Scientist: An arginine juts from a helix at this site on bacterial holo-[acyl-carrier-protein] synthase, with glutamates, leucines and a few strands nearby. The binder is a nanobody, numbered sequentially rather than by an antibody scheme.

Target: MIIGIGSDLSDIRRIQASLDRFGDRFRHRVFTEIERTRSDRKADAAASYAKRFAAKEACAKALGTGMRRGVFWRDMGVVNMRSGQPTMALTGGALRRLEEITPPGMTAHIHLSLTDDHPYAQAFVIIEALPAAPSAAE

Starting binder: EVQLVESGGGLVQAGESLRLSCAASGSTSGISSMGWYRQPPGKQREGVAAIYSDGEIRYAESVKGRFAISKANAKNTVYLQMNSLRPEDTAVYYCKVHSLGRTYWGQGTQVTVSS

Folding the sequences together gives this model.
């Protein structure tokens, strides 16, 4: 079942301006180390940062809180699964909020889609709850 | 790709104690929480205790003061110390780990508390 949905549209030019004006302060305040390492290797780093900025906004909307009530920028990080598909790694207050909205006996799955078409970056987040089953370690 | 191995369940009398352990292996560097859930007979799975990578700990109201969660970081192992056990604590106890956007569950261990 879908328990949350969020989308966000970021202006890459605004993100570029923040990177130019605030530099490391902006990068470290908003983005995780994994996100910075990935984005700094890109030819268009601003587009990569803008997609990740949009992802955090979309995720916070899907959690139903926005960037409030213990859901902080750095608690939500874009990472890639082994398949190469992006997802959100949640920590701290964002993770606790995900658990609060997940129905009893269910496990939450976060689906993330990212795109950009200059000057805009877009993220789309769906939070899906599925019946809890033991993960096959074996 | 996290593997979980649980141990420590069993049959005890009311008022006794048990200690559960759950060892996580595999890709463990992204773990953001470790915890315990339980499923009483005929009921839905419910949260018992959790410890988060930021150091916060949470307990279900029904176990506060009786149960204690702890973590051995070097071993990626979480423990649940269960004191003053009651018949209503009878359940299958599941380890839960959250890592890099995914939730992993153990196979479960039975805890039975006889009156």
């Amino acid at each position: 079942m879908i328990i949350g949905i969020g989308s966000d549209l970021s202006d890459i030019r605004r993100i570029q301006a923040s990177l130019d004006r605030f530099g490391d302060r902006f990068r470290h305040r908003v983005f995780t180390e994994i996100e910075r390492t990935r984005s700094d290797r890109k030819a268009d780093a601003a587009a990569s940062y803008a997609k990740r900025f949009a992802a955090k906004e979309a995720c916070a909307k899907a959690l139903g809180t926005g960037m409030r009530r213990g859901v902080f920028w750095r608690d939500m990080g874009v990472v890639n699964m082994r398949s190469g598909q992006p997802t959100m790694a949640l920590t701290g207050g964002a993770l606790r909020r995900l658990e609060e909205i997940t129905p009893p006996g269910m496990t939450a799955h976060i689906h993330l889609s990212l795109t950009d078409d200059h000057p805009y970056a877009q993220a789309f987040v769906i939070i899906e709850a599925l019946p809890a089953a033991p993960s096959a370690a074996e | 790709e996290v593997q979980l191995v649980e141990s420590g369940g069993g049959l005890v009398q009311a008022g006794e104690s048990l200690r559960l352990s759950c060892a996580a292996s595999g890709s463990t560097s992204g773990i953001s929480s470790m915890g315990w859930y339980r499923q009483p007979p005929g009921k839905q799975r419910e949260g018992v205790a959790a410890i988060y990578s930021d150091g916060e700990i949470r307990y279900a109201e029904s176990v506060k003061g009786r149960f204690a969660i702890s973590k051995a970081n070097a071993k990626n192992t979480v423990y649940l110390q269960m004191n003053s056990l009651r018949p209503e604590d009878t359940a299958v106890y599941y380890c839960k780990v959250h890592s890099l956007g995914r939730t992993y569950w153990g196979q479960g261990t039975q805890v039975t508390v006889s009156s």

Colleague: All structures and binding outcomes here are computed, not measured. That arginine is the target's Arg96. The binder's CDR2 loop meets its helix, while CDR3 reaches toward the strands.

Scientist: Does mutating the binder's Asp54 to Met and Tyr104 to Phe make a better binder?

Colleague: No, it is predicted to be far poorer, with no reliable docking. Asp54 in CDR2 forms a salt bridge with the target's Arg96, while Tyr104 in CDR3 only grazes the target's Ser135. Losing the bridge is a plausible cause, though the mutations come together.

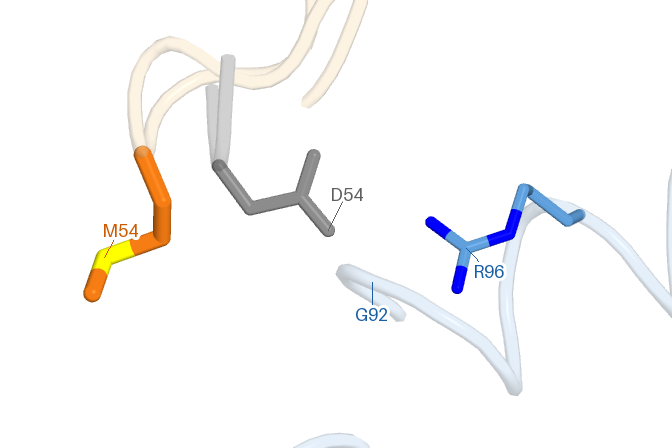
Asp54 to Met by the target's Gly92 and Arg96, with the old side chain gray, the new one orange and target residues blue. Each close-up shows one of several predicted models, with close polar atoms joined by dashes; a bond that most other predictions lack is treated as absent in the text.

Scientist: With Ser53 to Gln and Lys96 to His, does it bind more tightly?

Colleague: No, predicted binding is much weaker, and the placement is uncertain. Ser53 in CDR2 has no lasting contact, but the binder's Lys96 in CDR3 pairs with the target's Glu99. A shorter, mostly neutral histidine would probably give up that salt bridge.

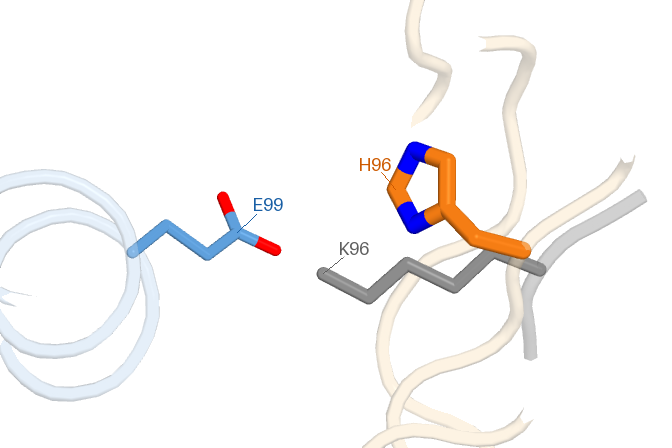
Lys96 to His by the target's Glu99.

Scientist: Does Ser33 to Ile with Gly101 to Val qualify as an improvement?

Colleague: It doesn't; predicted binding plunges, leaving no convincing arrangement. Ser33 in CDR1 brushes the target's Leu95 and Glu99, and Gly101 in CDR3 its Met88 and Ala89. Either branched replacement might crowd the interface.

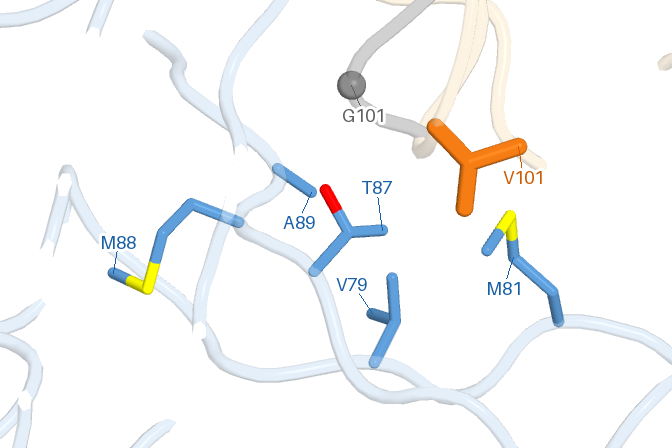
Gly101 to Val near the target's Thr87, Met88 and Ala89.

Scientist: Is Gly101 to Ser an upgrade or a downgrade?

Colleague: Neither; a sideways move in the prediction. Where glycine hardly touches, serine hydrogen-bonds to the target's Thr87 and pairs backbones with its Ile110. The added contacts bring no clear gain, so the starting design stays.

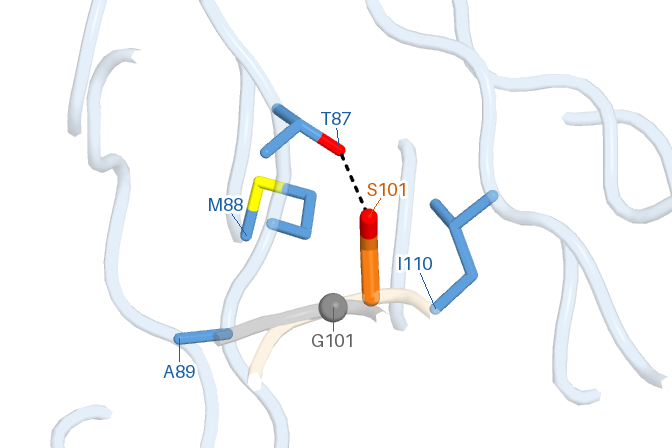
Gly101 to Ser near the target's Thr87 and Ile110.

Scientist: Does Arg58 to Tyr make it a weaker binder?

Colleague: Yes, a far weaker one as modelled, without a dependable docking. Arg58 in CDR2 lies against the target's Arg96, despite their like charges, and forms a salt bridge with its Glu100. A rigid, neutral ring may be unable to replace that long, charged side chain.

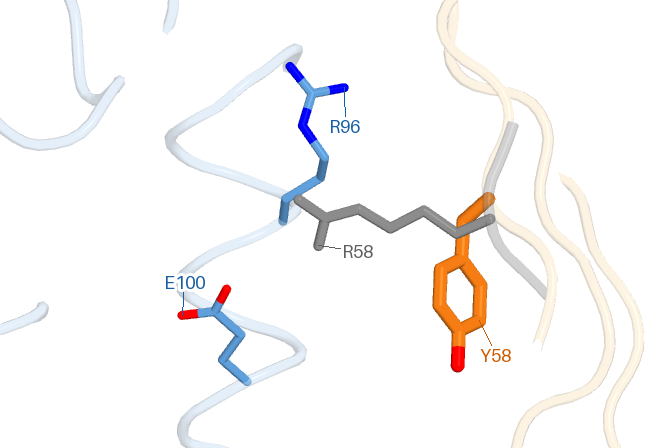
Arg58 to Tyr by the target's Arg96 and Glu100.

Scientist: Does Leu100 to Ile with Gly101 to Ser make it stick better?

Colleague: Yes, predicted binding improves, and this becomes the best design so far. Leu100 in CDR3 only skims the target, whereas isoleucine rests on its Ala89 and pairs backbones with its Leu90. Ser101 again engages the target's Thr87 and Ile110, and the binder's Thr103 gains a backbone bond to the target's Ala108, though Arg58 loses its salt bridge. Serine alone is neutral, so isoleucine seems to make the difference, perhaps because its beta-branched shape favors an extended backbone.

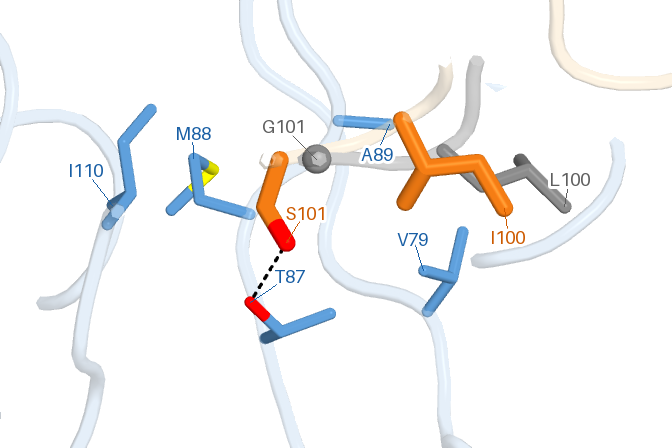
Leu100 to Ile and Gly101 to Ser near the target's Thr87, Ala89 and Ile110.

Scientist: Is the candidate adding Ser32 to Gly and Glu56 to Val a better binder?

Colleague: Yes, it is predicted to be better, and both mutations carry forward. In CDR1, glycine gives up serine's hydrogen bond to the target's Leu90 backbone and its packing on Thr91. In CDR2, valine still leans on the target's Arg96, but without glutamate's salt bridge. These losses don't explain the gain, and neither mutation can be credited separately.

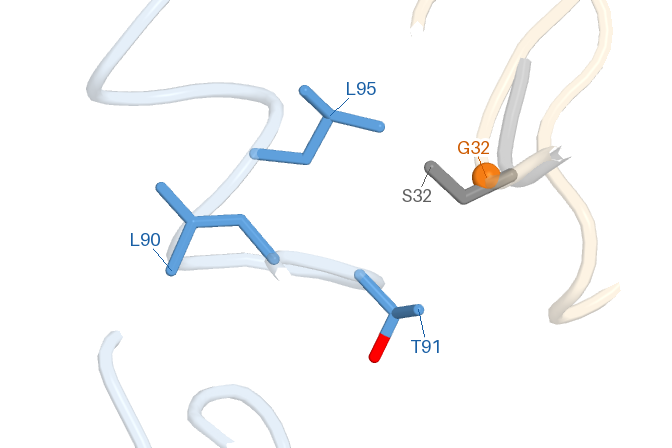
Ser32 to Gly near the target's Leu90, Thr91 and Leu95.

Scientist: Does Ser27 to Leu bind more tightly than that design?

Colleague: No, modelled binding is weaker. Neither residue at this CDR1 position holds a contact with the target. The binder's Thr103 does lose its side-chain bond to the target's Ala108 backbone, so the effect may be indirect.

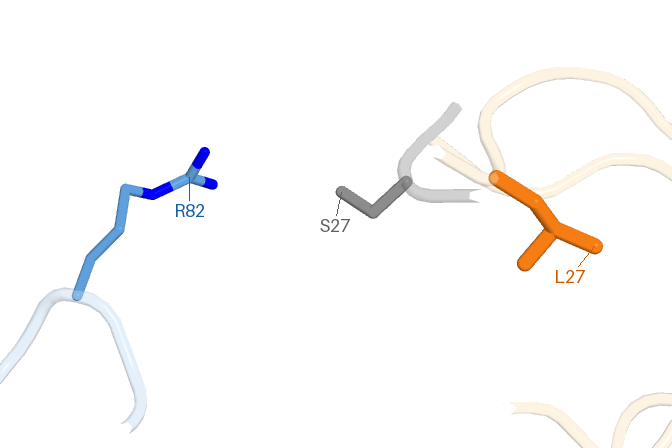
Ser27 to Leu, shown with the target's Arg82.

Scientist: Does Ser33 to Met with Ser53 to Glu qualify as a gain?

Colleague: It doesn't; predicted binding goes down. In the best design so far, Ser33 hydrogen-bonds to the target's Glu99. Methionine touches that glutamate and the target's Leu95 but loses the bond. Glu53 adds packing on the target's Thr91 and a bond to its Gly92 backbone, which apparently do not compensate.

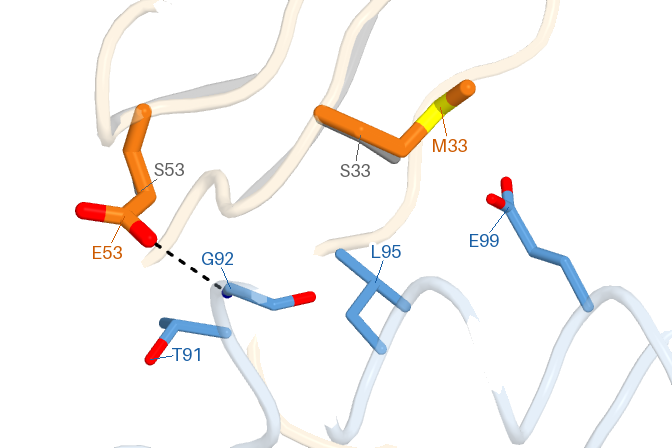
Ser33 to Met and Ser53 to Glu near the target's Thr91, Gly92, Leu95 and Glu99.

Scientist: Upgrade or downgrade for Ser101 to Val with Thr103 to Asn?

Colleague: Neither; predicted binding is level, so both are left out. The binder shifts, and Val101 rests on the target's Ala89 in place of serine's bonds to Thr87 and Ile110. Asn103 loses threonine's bonds to the target's Ala108, and Ser33 lets go of the target's Glu99. The contacts don't explain why so much loss is tolerated.

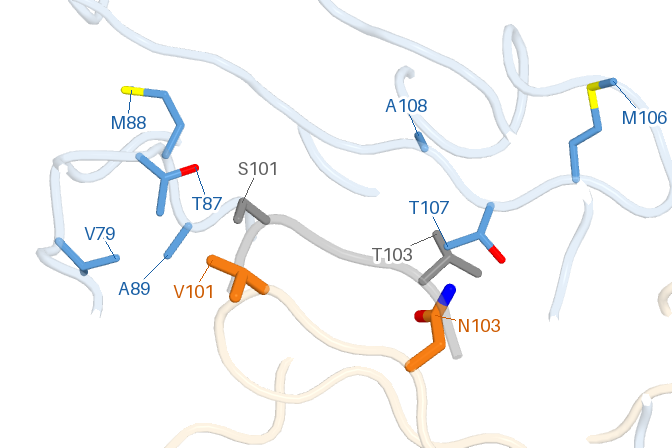
Ser101 to Val and Thr103 to Asn near the target's Thr87, Ala89, Thr107 and Ala108.

Scientist: Does Ile100 to Asn weaken the binder?

Colleague: Yes, it is expected to be weaker. Asparagine keeps the contacts with the target's Ala89 and Leu90, though the binder's Thr103 loses a bond to the target's Ala108. A polar amide probably suits alanine's methyl group less well than isoleucine does.

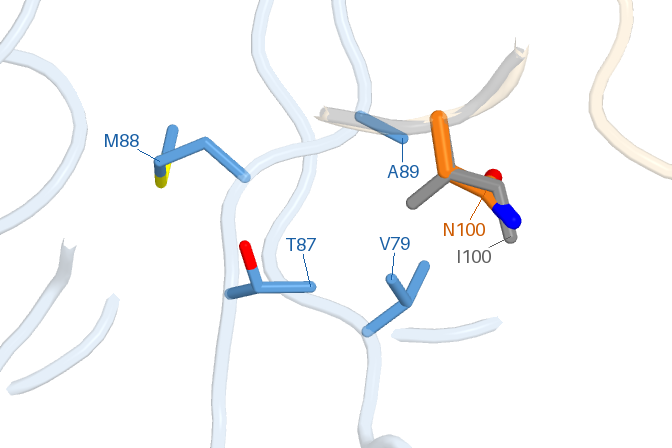
Ile100 to Asn near the target's Val79, Thr87 and Ala89.

Scientist: Does Ser27 to Arg with Ser101 to Gly help it stick?

Colleague: No, predicted binding gets much worse. Arg27 brings a positive charge close to the target's Arg82. Gly101 trades serine's bonds for a backbone bond to the target's Met88, and the binder's Ile100 loses its hold on the target's Ala89 and Leu90. Repulsion and a displaced CDR3 could both contribute.

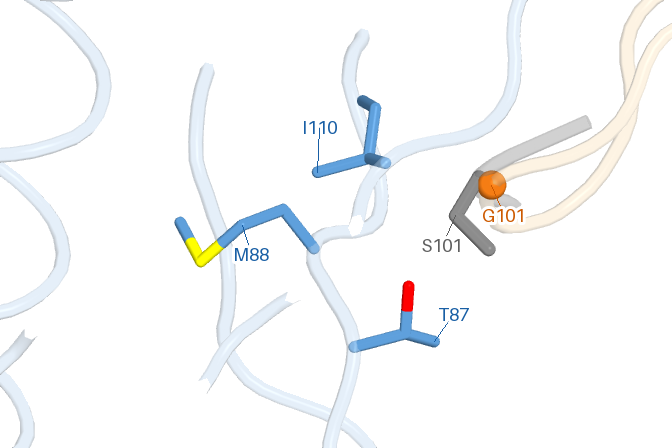
Ser101 to Gly near the target's Thr87, Met88 and Ile110.

Scientist: Is Tyr52 to Trp with Arg102 to Glu a better binder than the best design so far?

Colleague: No, a poorer one by prediction. Tryptophan in CDR2 keeps tyrosine's contacts with the target's Leu95, Arg96 and Glu99, and Glu102 in CDR3 adds a hydrogen bond to its His109. But the binder's Arg58 leaves the target's Arg96, and Thr103 loses its bonds to the target's Ala108. Either mutation may be unsettling its neighbors.

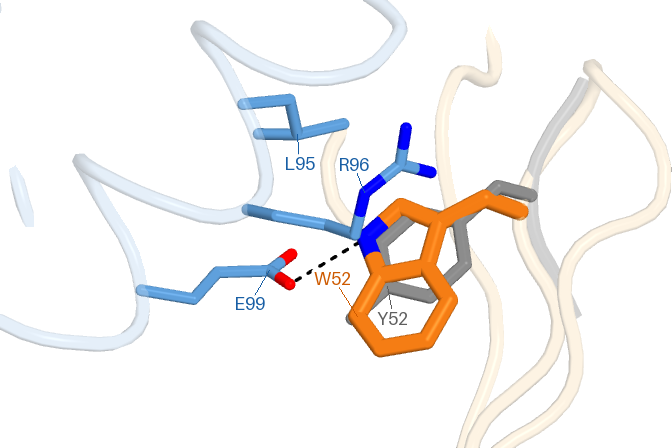
Tyr52 to Trp by the target's Leu95, Arg96 and Glu99.

Scientist: Does His98 to Phe bind more tightly?

Colleague: Yes, it is modelled as tighter and becomes the best design so far. Histidine at this CDR3 position touches the target's Leu95, while phenylalanine reaches its Leu98 too. A nonpolar ring likely suits these leucines better, outweighing the packing that Ser101 loses on the target's Ile110.

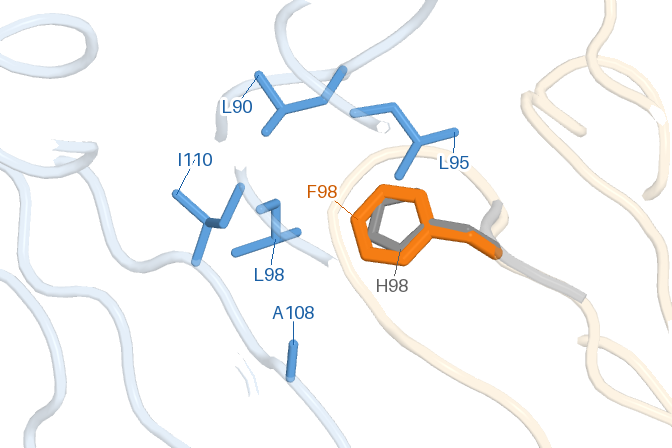
His98 to Phe among the target's Leu90, Leu95, Leu98 and Ile110.

Scientist: Does Ser33 to Asn qualify as an advance on that?

Colleague: It doesn't; predicted binding drops sharply, and no trustworthy docking emerges. Asparagine can donate hydrogen bonds too, but it may be too large to reproduce serine's bond to the target's Glu99.

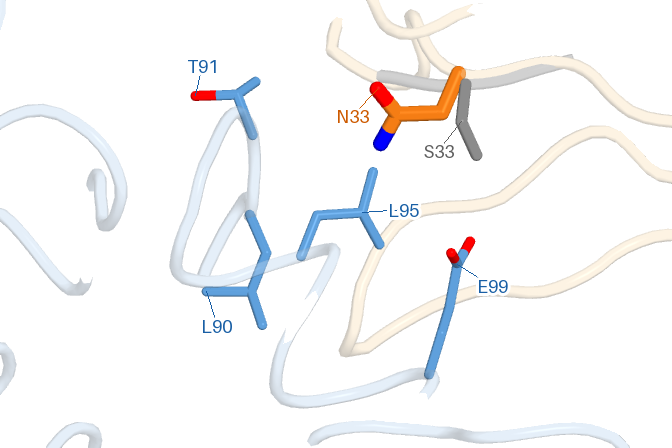
Ser33 to Asn, laid onto the earlier design's pose, near the target's Leu95 and Glu99.

Scientist: Is Ser33 to Asp with Ser53 to Gly an upgrade or a downgrade?

Colleague: A steep predicted downgrade. Aspartate touches the target's Leu95 but puts a negative charge beside its Glu99, where serine offers a hydrogen bond. Gly53 loses only a glancing contact with the target's Thr91, and Ile100 slips off the target's Ala89. Repulsion is a likely contributor, though glycine may also loosen CDR2.

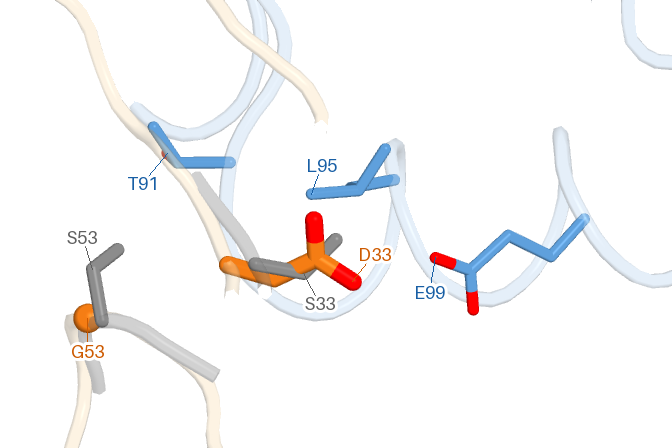
Ser33 to Asp and Ser53 to Gly near the target's Thr91, Leu95 and Glu99.

Scientist: Do Arg58 to Tyr and Ile100 to Leu make it weaker?

Colleague: Yes, far weaker in the prediction. Tyrosine loses arginine's contact with the target's Arg96. Leucine keeps the backbone bond to the target's Leu90 but no longer sits on its Ala89. Both losses fit the earlier candidates at these positions.

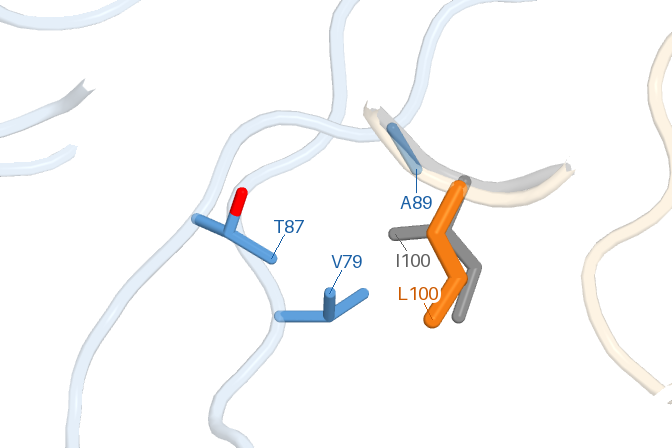
Ile100 to Leu near the target's Val79, Thr87 and Ala89.

Scientist: Does Ser33 to Thr with Ile100 to Leu make it stick better?

Colleague: No, expected binding is much worse, and the binder finds no reliable position. Threonine keeps a hydroxyl, but its extra methyl may hinder the bond to the target's Glu99. Leucine may again miss the target's Ala89, so the blame can't be divided.

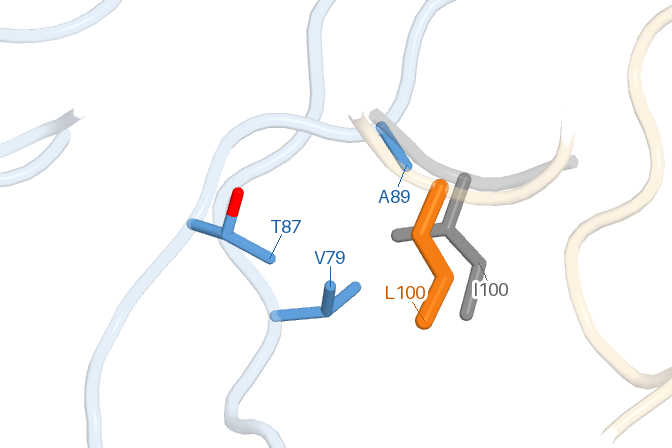
Ile100 to Leu, shown with the target's Val79, Thr87 and Ala89.

Scientist: Which design comes out best overall?

Colleague: The one carrying Ser32 to Gly, Glu56 to Val, His98 to Phe, Leu100 to Ile and Gly101 to Ser. It is predicted to bind far better than the start, with a confidently modelled interface.

Final binder: EVQLVESGGGLVQAGESLRLSCAASGSTSGIGSMGWYRQPPGKQREGVAAIYSDGVIRYAESVKGRFAISKANAKNTVYLQMNSLRPEDTAVYYCKVFSISRTYWGQGTQVTVSS

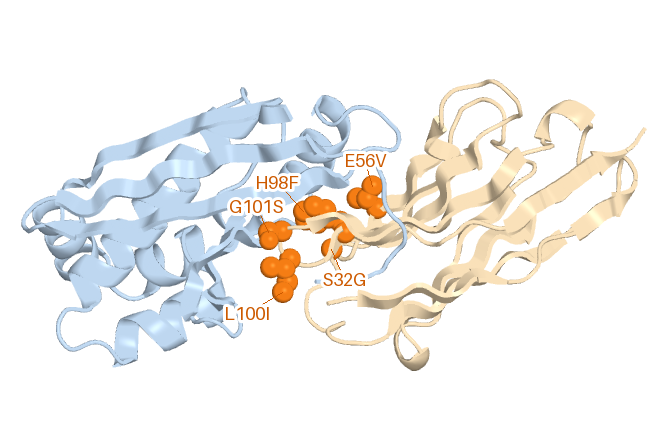
The final complex, with the target pale blue, the binder pale orange and side chains that differ from the start as orange spheres.

Scientist: So what does this target want from a binder?

Colleague: At the helix, the predictions favor a small serine at binder position 33, with Tyr52 and Lys96, to meet the target's Glu99. They favor keeping Asp54 and Arg58 against its Arg96, where a nonpolar Val56 also fits, and placing Phe98 on its Leu95 and Leu98. Along the strands, they favor beta-branched, nonpolar Ile100 on the target's Ala89, with CDR3 backbone bonds to its Leu90, Ala108 and Ile110. Ser101 and Thr103 supply some of those bonds, though a valine and asparagine pair does about as well.

The predictions disfavor larger or acidic residues at binder position 33, tyrosine at 58, leucine or asparagine at 100, and probably bulky residues at 27, though several of these appear only alongside other mutations. Side-chain fit seems to matter more than simply adding hydrogen bonds.